The surface this minibinder covered on the Plasmodium RESA N-terminal domain-containing protein was mostly helical: a hydrophobic patch spanning two stretches of helix, bordered by charged side chains and a loop. Nothing here was measured, since the structures were predicted and every effect on binding was judged from the modelled interface.

Target sequence: MHFRIKDVNRNSQKNYSSMTSEERLNLRKRIIQDALTFAYNISYSNFSNYQYFSPMYASSTEELKKLEILMKKIKLDNSKKEQMIKLARQNISPYYFPFSNMYSEGELKYFEKCIVPYVKAQEKVEQIHKDLFSAYQNYVIYNNIYELWTEELESLDKSILFDAYRNKVKVQK

Starting binder, 64 residues: MRLSREMRRALRRAAESGDGSAEVFRLLFRAVPDNGGDTPDLFALLREFVDAFIDALDERRQRR

Folding the sequences together gives this model.
């Protein structure tokens, strides 16, 4: 049922715009104004996220440093530290066979008190760093986009004025 | 970075549905890579997006 009325019109009216130059320029202006608002909102949101994550990054790195110092002090040889770190990253408990036979009770307490907090602190710093960097990058990009749209709008306002003058001259002739 | 045929078809569908320009920019933002591309390339894409959306709205008006 979708007809050839469009095809007939295309044969006789193909390539005609339904908009005057004035209508097209004013539509572009309204769209660019929305683009400005959009770029501003994204830039502002990312700047706010950057401010939110910045102190969290500082706090998380300080906590990780404290846990790094603690990890040096515990009486656990390096091979056992590496094994327990691997277990903690995989969420595997050393309290069950066969791992429970590889460690003393005191060594197993290091897993809970030191190894797990250390691994979690590493993961937290890494995630916060990713979030902070992403927020900064997006802030810069969309702030620059906002400035470029502002320049585009200024140029468009000049074109609108020129178009209005040109149309006024045509009517008087 | 240039508009694909798929993006141009999506713009025509957005124009048909009566979506405003703000809604179209929200959809575009989701399609932009998070890796942060080059600002001039992103702006060129956004300008092409605006031109294509105006063309889609003009086409819709012609059909009415």

The binder met this surface with its second and third helices. Each mutant was built on, and compared with, the best design up to that point, called the parent.

## Mutant 1

With G36P+G37V+L46Q+Q62R, predicted affinity for the target increased. In helix 3, Leu46 had rested against target Ile145 and Trp149. Gln46 gave up the isoleucine but stayed against the tryptophan and hydrogen bonded to it, plausibly a good match for a ring that carries a polar NH. Arg62 lay against target Ser18, replacing Gln62's hydrogen bond to the backbone of target Tyr16. Binder loop positions 36 and 37 made little contact before or after. No single swap could be credited, and all four went into the new parent.

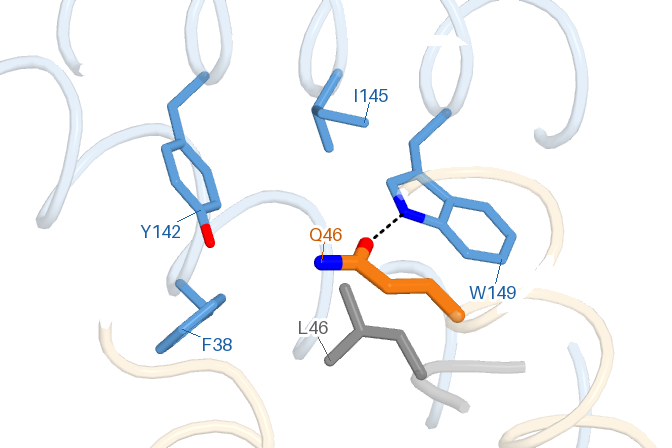
L46Q, with the old side chain gray, the new one orange, and target Phe38, Tyr142, Ile145 and Trp149 blue. In every panel, a dashed line is a polar contact in that particular model; the text follows the consensus of the predictions, so the two can differ.

## Mutant 2

The modelled interaction between the target and the S21R+L42F+R47Y mutant suffered badly. Ser21 had hydrogen bonded to target Asp34, Leu42 had sat against target Tyr142 and Ile145, and Arg47 had formed a salt bridge with target Glu152. The mutant could not be placed reliably, so crowding by the larger residues at 21 and 42 and loss of the charge pair were only possible explanations. The parent was kept.

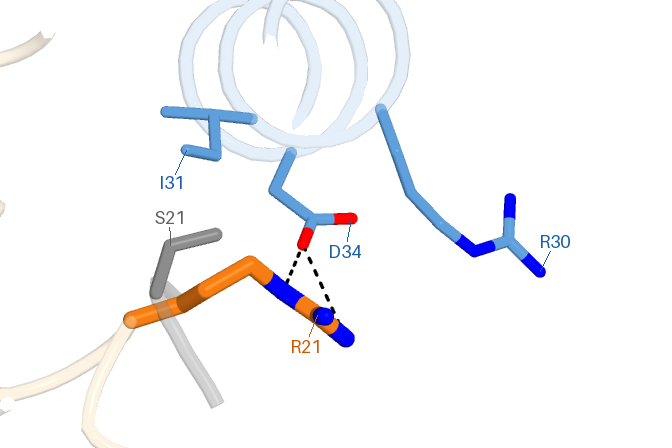
S21R beside target Arg30, Ile31 and Asp34.

## Mutant 3

The calculations indicated that E16R+F43H+R47W+D55N strongly disfavored complex formation, and the set was dropped. No dependable binding geometry emerged. In the parent, Phe43 covered target Ile145, Leu148 and Trp149, a greasy spot that probably suited histidine less. Arg47 and Asp55 had paired with target Glu152 and Arg24, using charges their replacements lacked. Binder Glu16 had made no lasting contact.

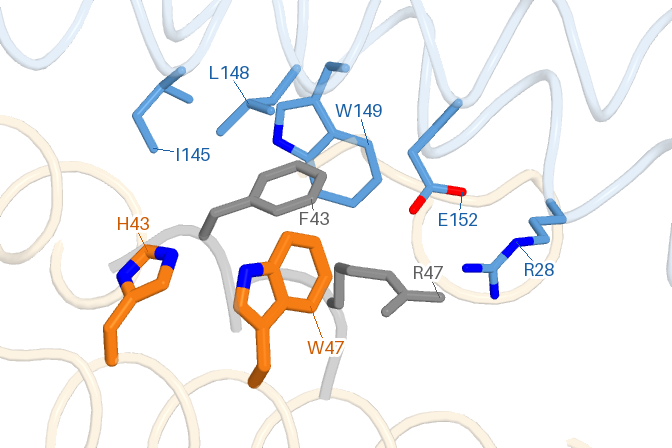
F43H+R47W overlaid on the parent's pose, with target Arg28, Ile145, Leu148, Trp149 and Glu152.

## Mutant 4

The binder bearing R30I+F43W+Q46F was predicted to engage the target far less tightly than the parent, which stayed in place. Its position on the target was uncertain. Phe46 could not reproduce Gln46's hydrogen bond to target Trp149, and enlarging binder positions 43 and 46 together may have overfilled the space around that ring. Binder Arg30 had only grazed target Phe38.

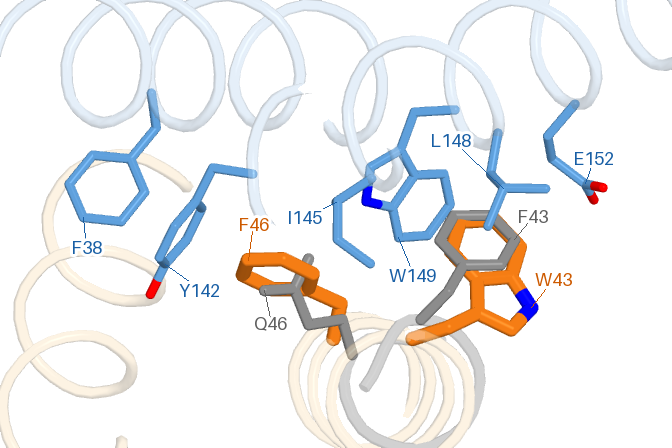
F43W+Q46F with target Phe38, Tyr142, Ile145, Leu148, Trp149 and Glu152.

## Mutant 5

With V32I+D58N+R61H, the binder's computed grip was much worse. Asn58 still contacted target Met19 but lacked Asp58's salt bridge to target Arg24. Arg61 had reached target Ser17, Met19 and Glu23, whereas His61 found no steady partner, and the binder shifted. Losing these charge pairs likely mattered more than losing Val32's faint contact with target Tyr142. None of the swaps was kept.

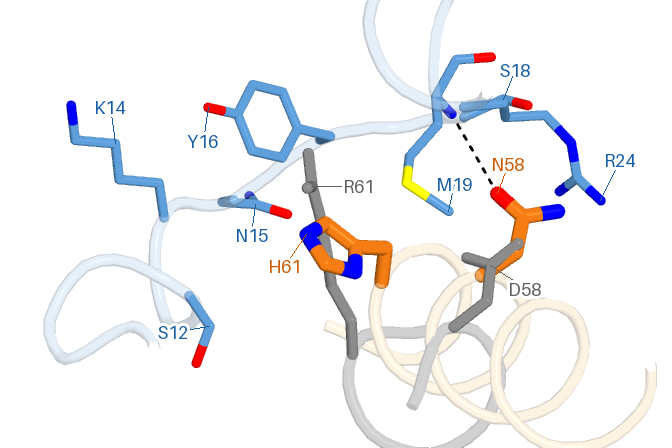
D58N+R61H near target Tyr16, Ser18, Met19 and Arg24.

## Mutant 6

Given D51S+L57I+R60V, predicted binding dropped sharply, and the parent stood. Ser51 lost Asp51's salt bridge to target Arg28, and Ile57 lost Leu57's packing against target Leu27. Binder position 60 had no stable contact in either form. The binder also moved, perhaps because those anchors were gone, or because serine and the beta-branched residues supported helix 3 less well.

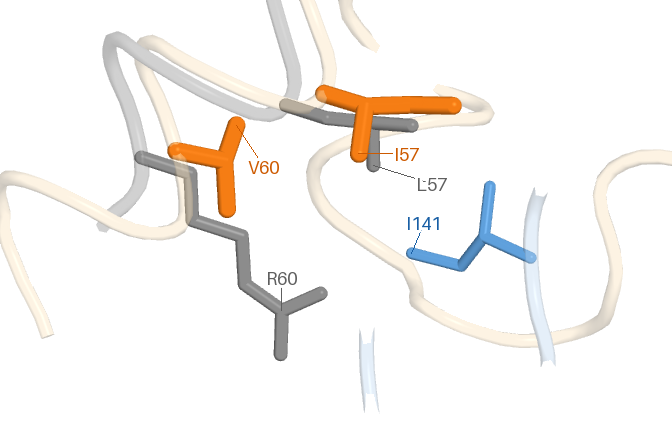
L57I+R60V with target Ile141, the parent overlaid on the new pose.

## Mutant 7

After T39N+F43H+R47Y, expected affinity fell steeply, and the mutant was discarded. Thr39 had leaned on target Asn144 and Ile145, next to the patch that binder Phe43 and Arg47 covered around target Trp149. With no trustworthy placement, the new contacts were unknown, but a more polar face and the missing salt bridge to target Glu152 were reasonable suspects.

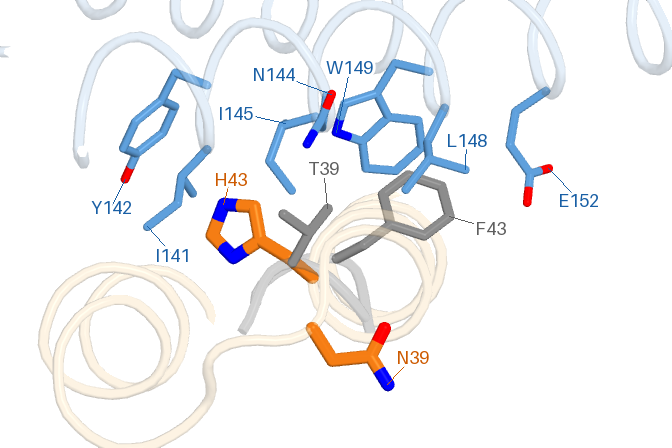
T39N+F43H overlaid on the parent's pose, near target Asn144, Ile145, Leu148 and Trp149.

## Mutant 8

The predicted interaction with the target benefited from S21P+F25A+R26G. Pro21 traded Ser21's hydrogen bond to target Asp34 for packing against target Arg30, while staying on target Ile31. Ala25 kept Phe25's contacts with target Ala35 and Phe38 and added Asp34. Gly26, like Arg26, only brushed target Phe38.

Nearby, binder Val24 now reached target Ile31, and binder Phe29 reached target Ala35 and Ala39, although binder Ile54 and Leu57 lost some packing. Trimming bulk may have let helix 2 settle closer to the target. This mutant became the parent.

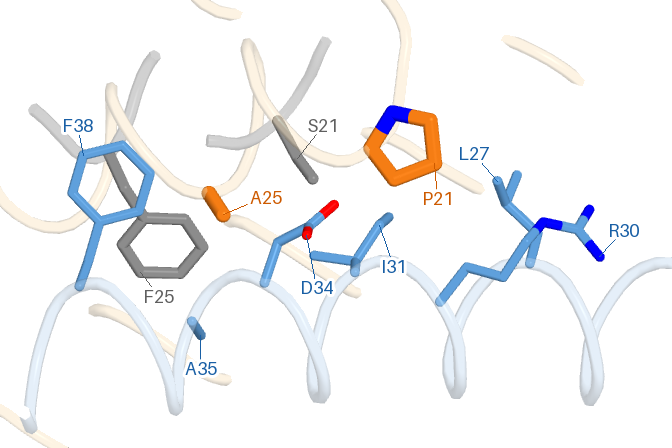
S21P+F25A facing target Arg30, Ile31, Asp34, Ala35 and Phe38.

## Mutant 9

By calculation, A25F+F43Y+D55N disfavored the complex, so the parent was retained. With Phe25 restored, binder Pro21, Val24 and Phe29 lost their contacts with target Arg30, Ile31 and Ala35, respectively, consistent with a large ring propping helix 2 away. Asn55 hydrogen bonded to target Arg24 where Asp55 had made a salt bridge. Tyr43 preserved Phe43's packing and added hydrogen bonds to target Glu152 and the Leu148 backbone, but those did not rescue the combination.

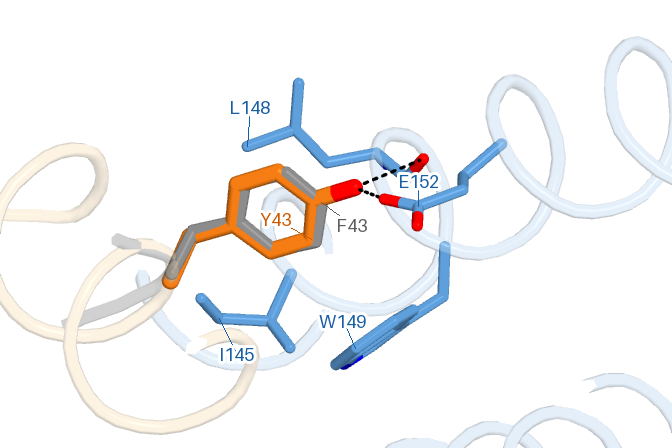
F43Y with target Ile145, Leu148, Trp149 and Glu152.

## Mutant 10

The L28P+P36Q+R47M binder was modelled as engaging far less tightly than the parent and was set aside. It found no convincing orientation. Leu28 had hardly touched the target, but proline inside helix 2 could have distorted the backbone beside binder Phe29. Met47 also lacked the charge to pair with target Glu152. Binder Pro36 had no regular contact to lose.

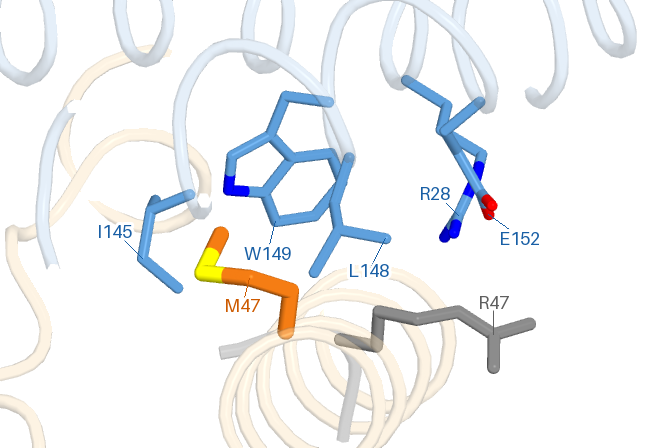
R47M overlaid on the parent's pose, near target Arg28, Trp149 and Glu152.

## Mutant 11

With F29L+V37A+D55E, the predicted grip was worse, and the parent carried on. Phe29 had bridged both helical stretches, touching target Ala35, Phe38, Ala39, Ile42, Tyr142 and Ile145. Leu29 reached only target Phe38, Ile145 and Trp149, and the surrounding packing rearranged, suggesting that leucine could not fill the ring's space. Glu55 lost Asp55's salt bridge to target Arg24 despite having the same charge, so length probably mattered too. Ala37 gave up a marginal contact with target Ile141.

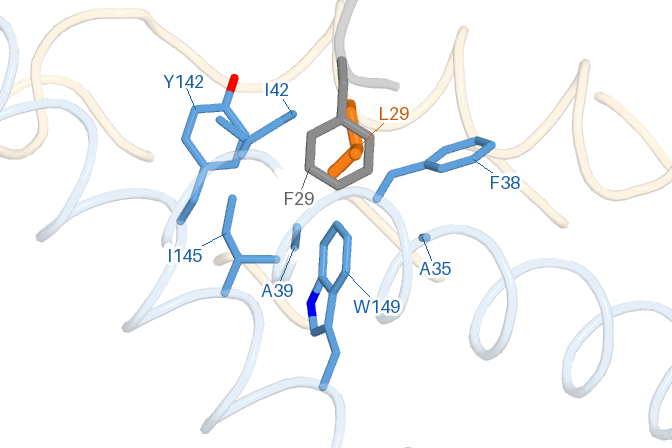
F29L among target Ala35, Phe38, Ala39, Ile42, Tyr142, Ile145 and Trp149.

## Mutant 12

Given P36G+V50I+R64Q, computed binding stayed about level. Ile50 kept Val50's contact with target Ile31 and exchanged target Arg28 for Trp149, apparently a fair trade. Gln64 lost Arg64's hold on target Tyr16, hinting that the binder's tail contributed little, while binder position 36 remained disengaged. Without a gain, the parent was unchanged.

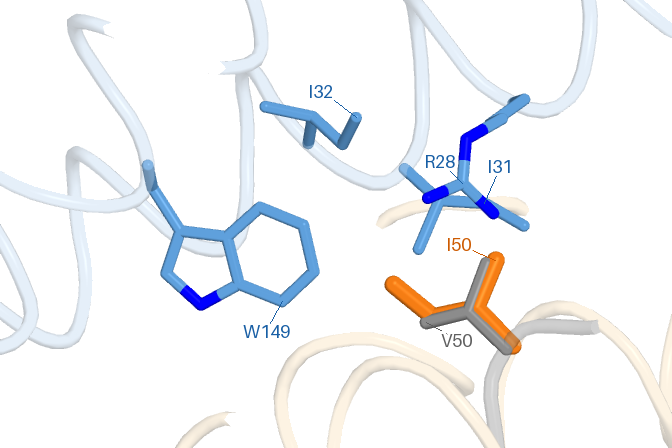
V50I with target Arg28, Ile31, Ile32 and Trp149.

## Mutant 13

Following R47M+F53M+I54E+R61D, predicted affinity decreased greatly, and the swaps were dropped. Met47 kept Arg47's packing but not its salt bridge, and Met53 lost Phe53's contact with target Ile31. Glu54 paired with target Arg28 but abandoned Ile54's packing on target Arg24, Leu27 and Arg28. Asp61 hydrogen bonded to the target loop without replacing Arg61's salt bridge to target Glu23. The binder shifted, and its new polar contacts seemingly could not make up for those losses.

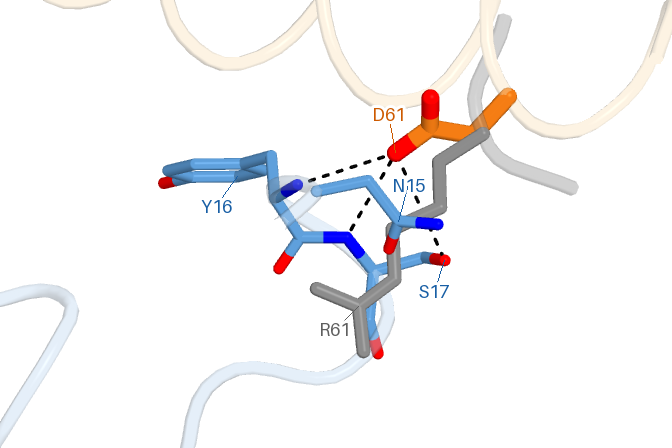
R61D with target Asn15, Tyr16 and Ser17, the parent overlaid on the new pose.

## Mutant 14

The modelled interaction was essentially unaffected by A22S+T39P+L42A+R64Q, so the parent remained. Ser22 kept Ala22's hydrogen bond to target Asp34, which came from the binder's backbone. Pro39 touched target Ile141 and Asn144, where Thr39 had touched Asn144 and Ile145. Ala42 lost most of Leu42's packing, and Gln64 only skimmed the target loop. Binder Phe43 also let go of target Ile145, so this edge of the interface appeared forgiving.

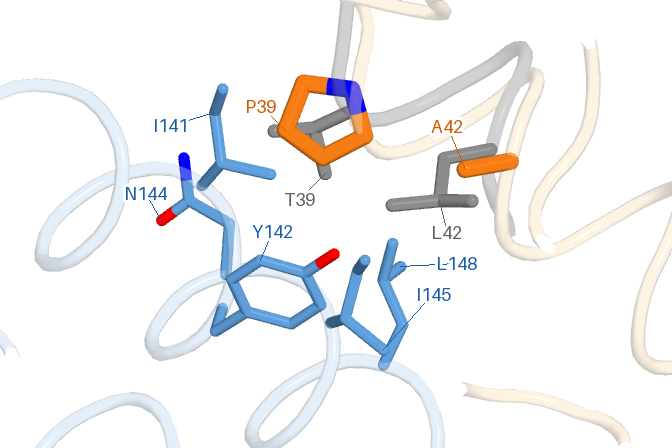
T39P+L42A with target Ile141, Tyr142, Asn144, Ile145 and Leu148.

## Mutant 15

The calculations showed L42A+I54V+D58L heavily disfavoring complex formation, and it was not carried forward. Ala42 had no steady contact, while Val54 touched the same residues as Ile54. Leu58 lay against target Glu23, Arg24 and Leu27, but lacked Asp58's salt bridge to Arg24 and hydrogen bond to the target Met19 backbone. The binder moved and lost some helix 2 contacts. Since L42A had been tolerated in mutant 14, D58L was the likeliest cause, though it was never tested alone.

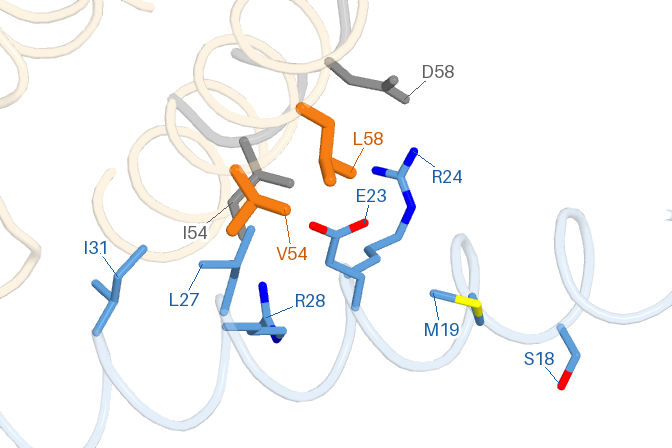
I54V+D58L near target Met19, Glu23, Arg24, Leu27 and Arg28.

## Mutant 16

The binder carrying A25N+L57F+D58E+R61Q was expected to engage much less tightly than the parent, which was kept. Asn25 retained Ala25's packing and hydrogen bonded to the backbone of target Ile31. Phe57 reached target Met19 and Leu27, and Glu58 preserved Asp58's interactions. Gln61, however, lost nearly all of Arg61's contacts, including the salt bridge to target Glu23, and binder Phe29 and Ile54 lost some packing. Those losses probably contributed, but the contacts only partly explained so large a drop.

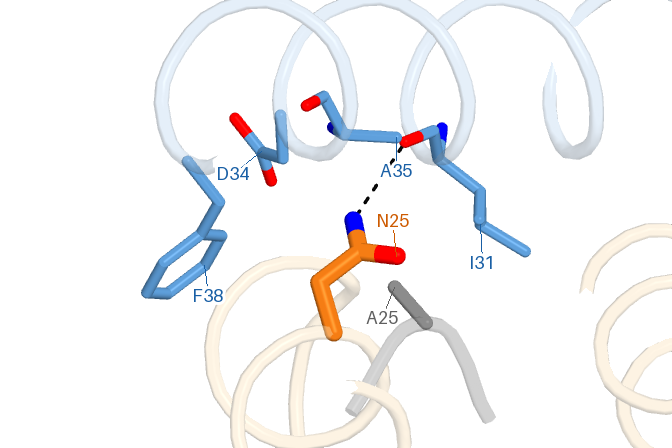
A25N with target Ile31, Asp34, Ala35 and Phe38.

## What the predictions favored

The best design overall was mutant 8, which carried S21P+F25A+R26G+G36P+G37V+L46Q+Q62R relative to the start and had a confidently predicted interface.

Final binder: MRLSREMRRALRRAAESGDGPAEVAGLLFRAVPDNPVDTPDLFALQREFVDAFIDALDERRRRR

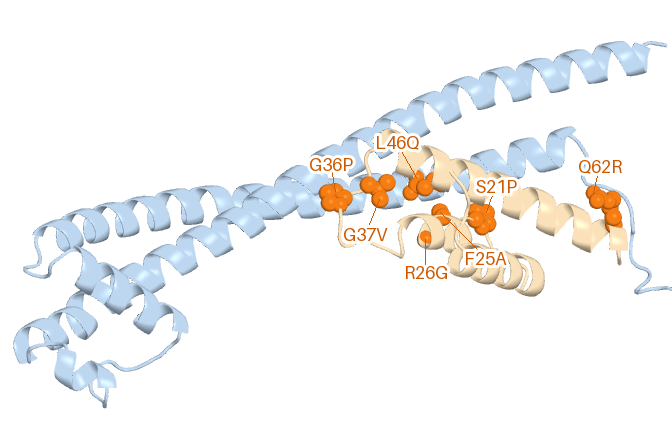
The whole final complex, with the target pale blue, the binder pale orange, and side chains that differ from the start as orange spheres.

Because swaps always came in groups, preferences at single positions were inferences. On binder helix 2, the predictions favored compact residues such as Pro21 and Ala25, with aromatic Phe29 spanning the hydrophobic patch. On helix 3, they favored Phe43 and hydrogen-bonding Gln46 against target Trp149, and hydrophobic side chains at 50, 53 and 54 over target Leu27, Arg28 and Ile31.

Around that core, they favored matched charges: binder Arg47 with target Glu152, binder Asp51 with target Arg28, binder Asp55 and Asp58 with target Arg24, and binder Arg61 with target Glu23. Every mutant that replaced Arg47, Asp58 or Arg61 was predicted to bind far worse, whereas binder positions 22, 36, 39, 42, 50 and 64 each tolerated at least one alternative. The predictions argued against bulk at binder position 25, a smaller residue at 29, histidine or tryptophan at 43, proline at 28, and above all against giving up the salt bridges along helix 3, even in exchange for new contacts.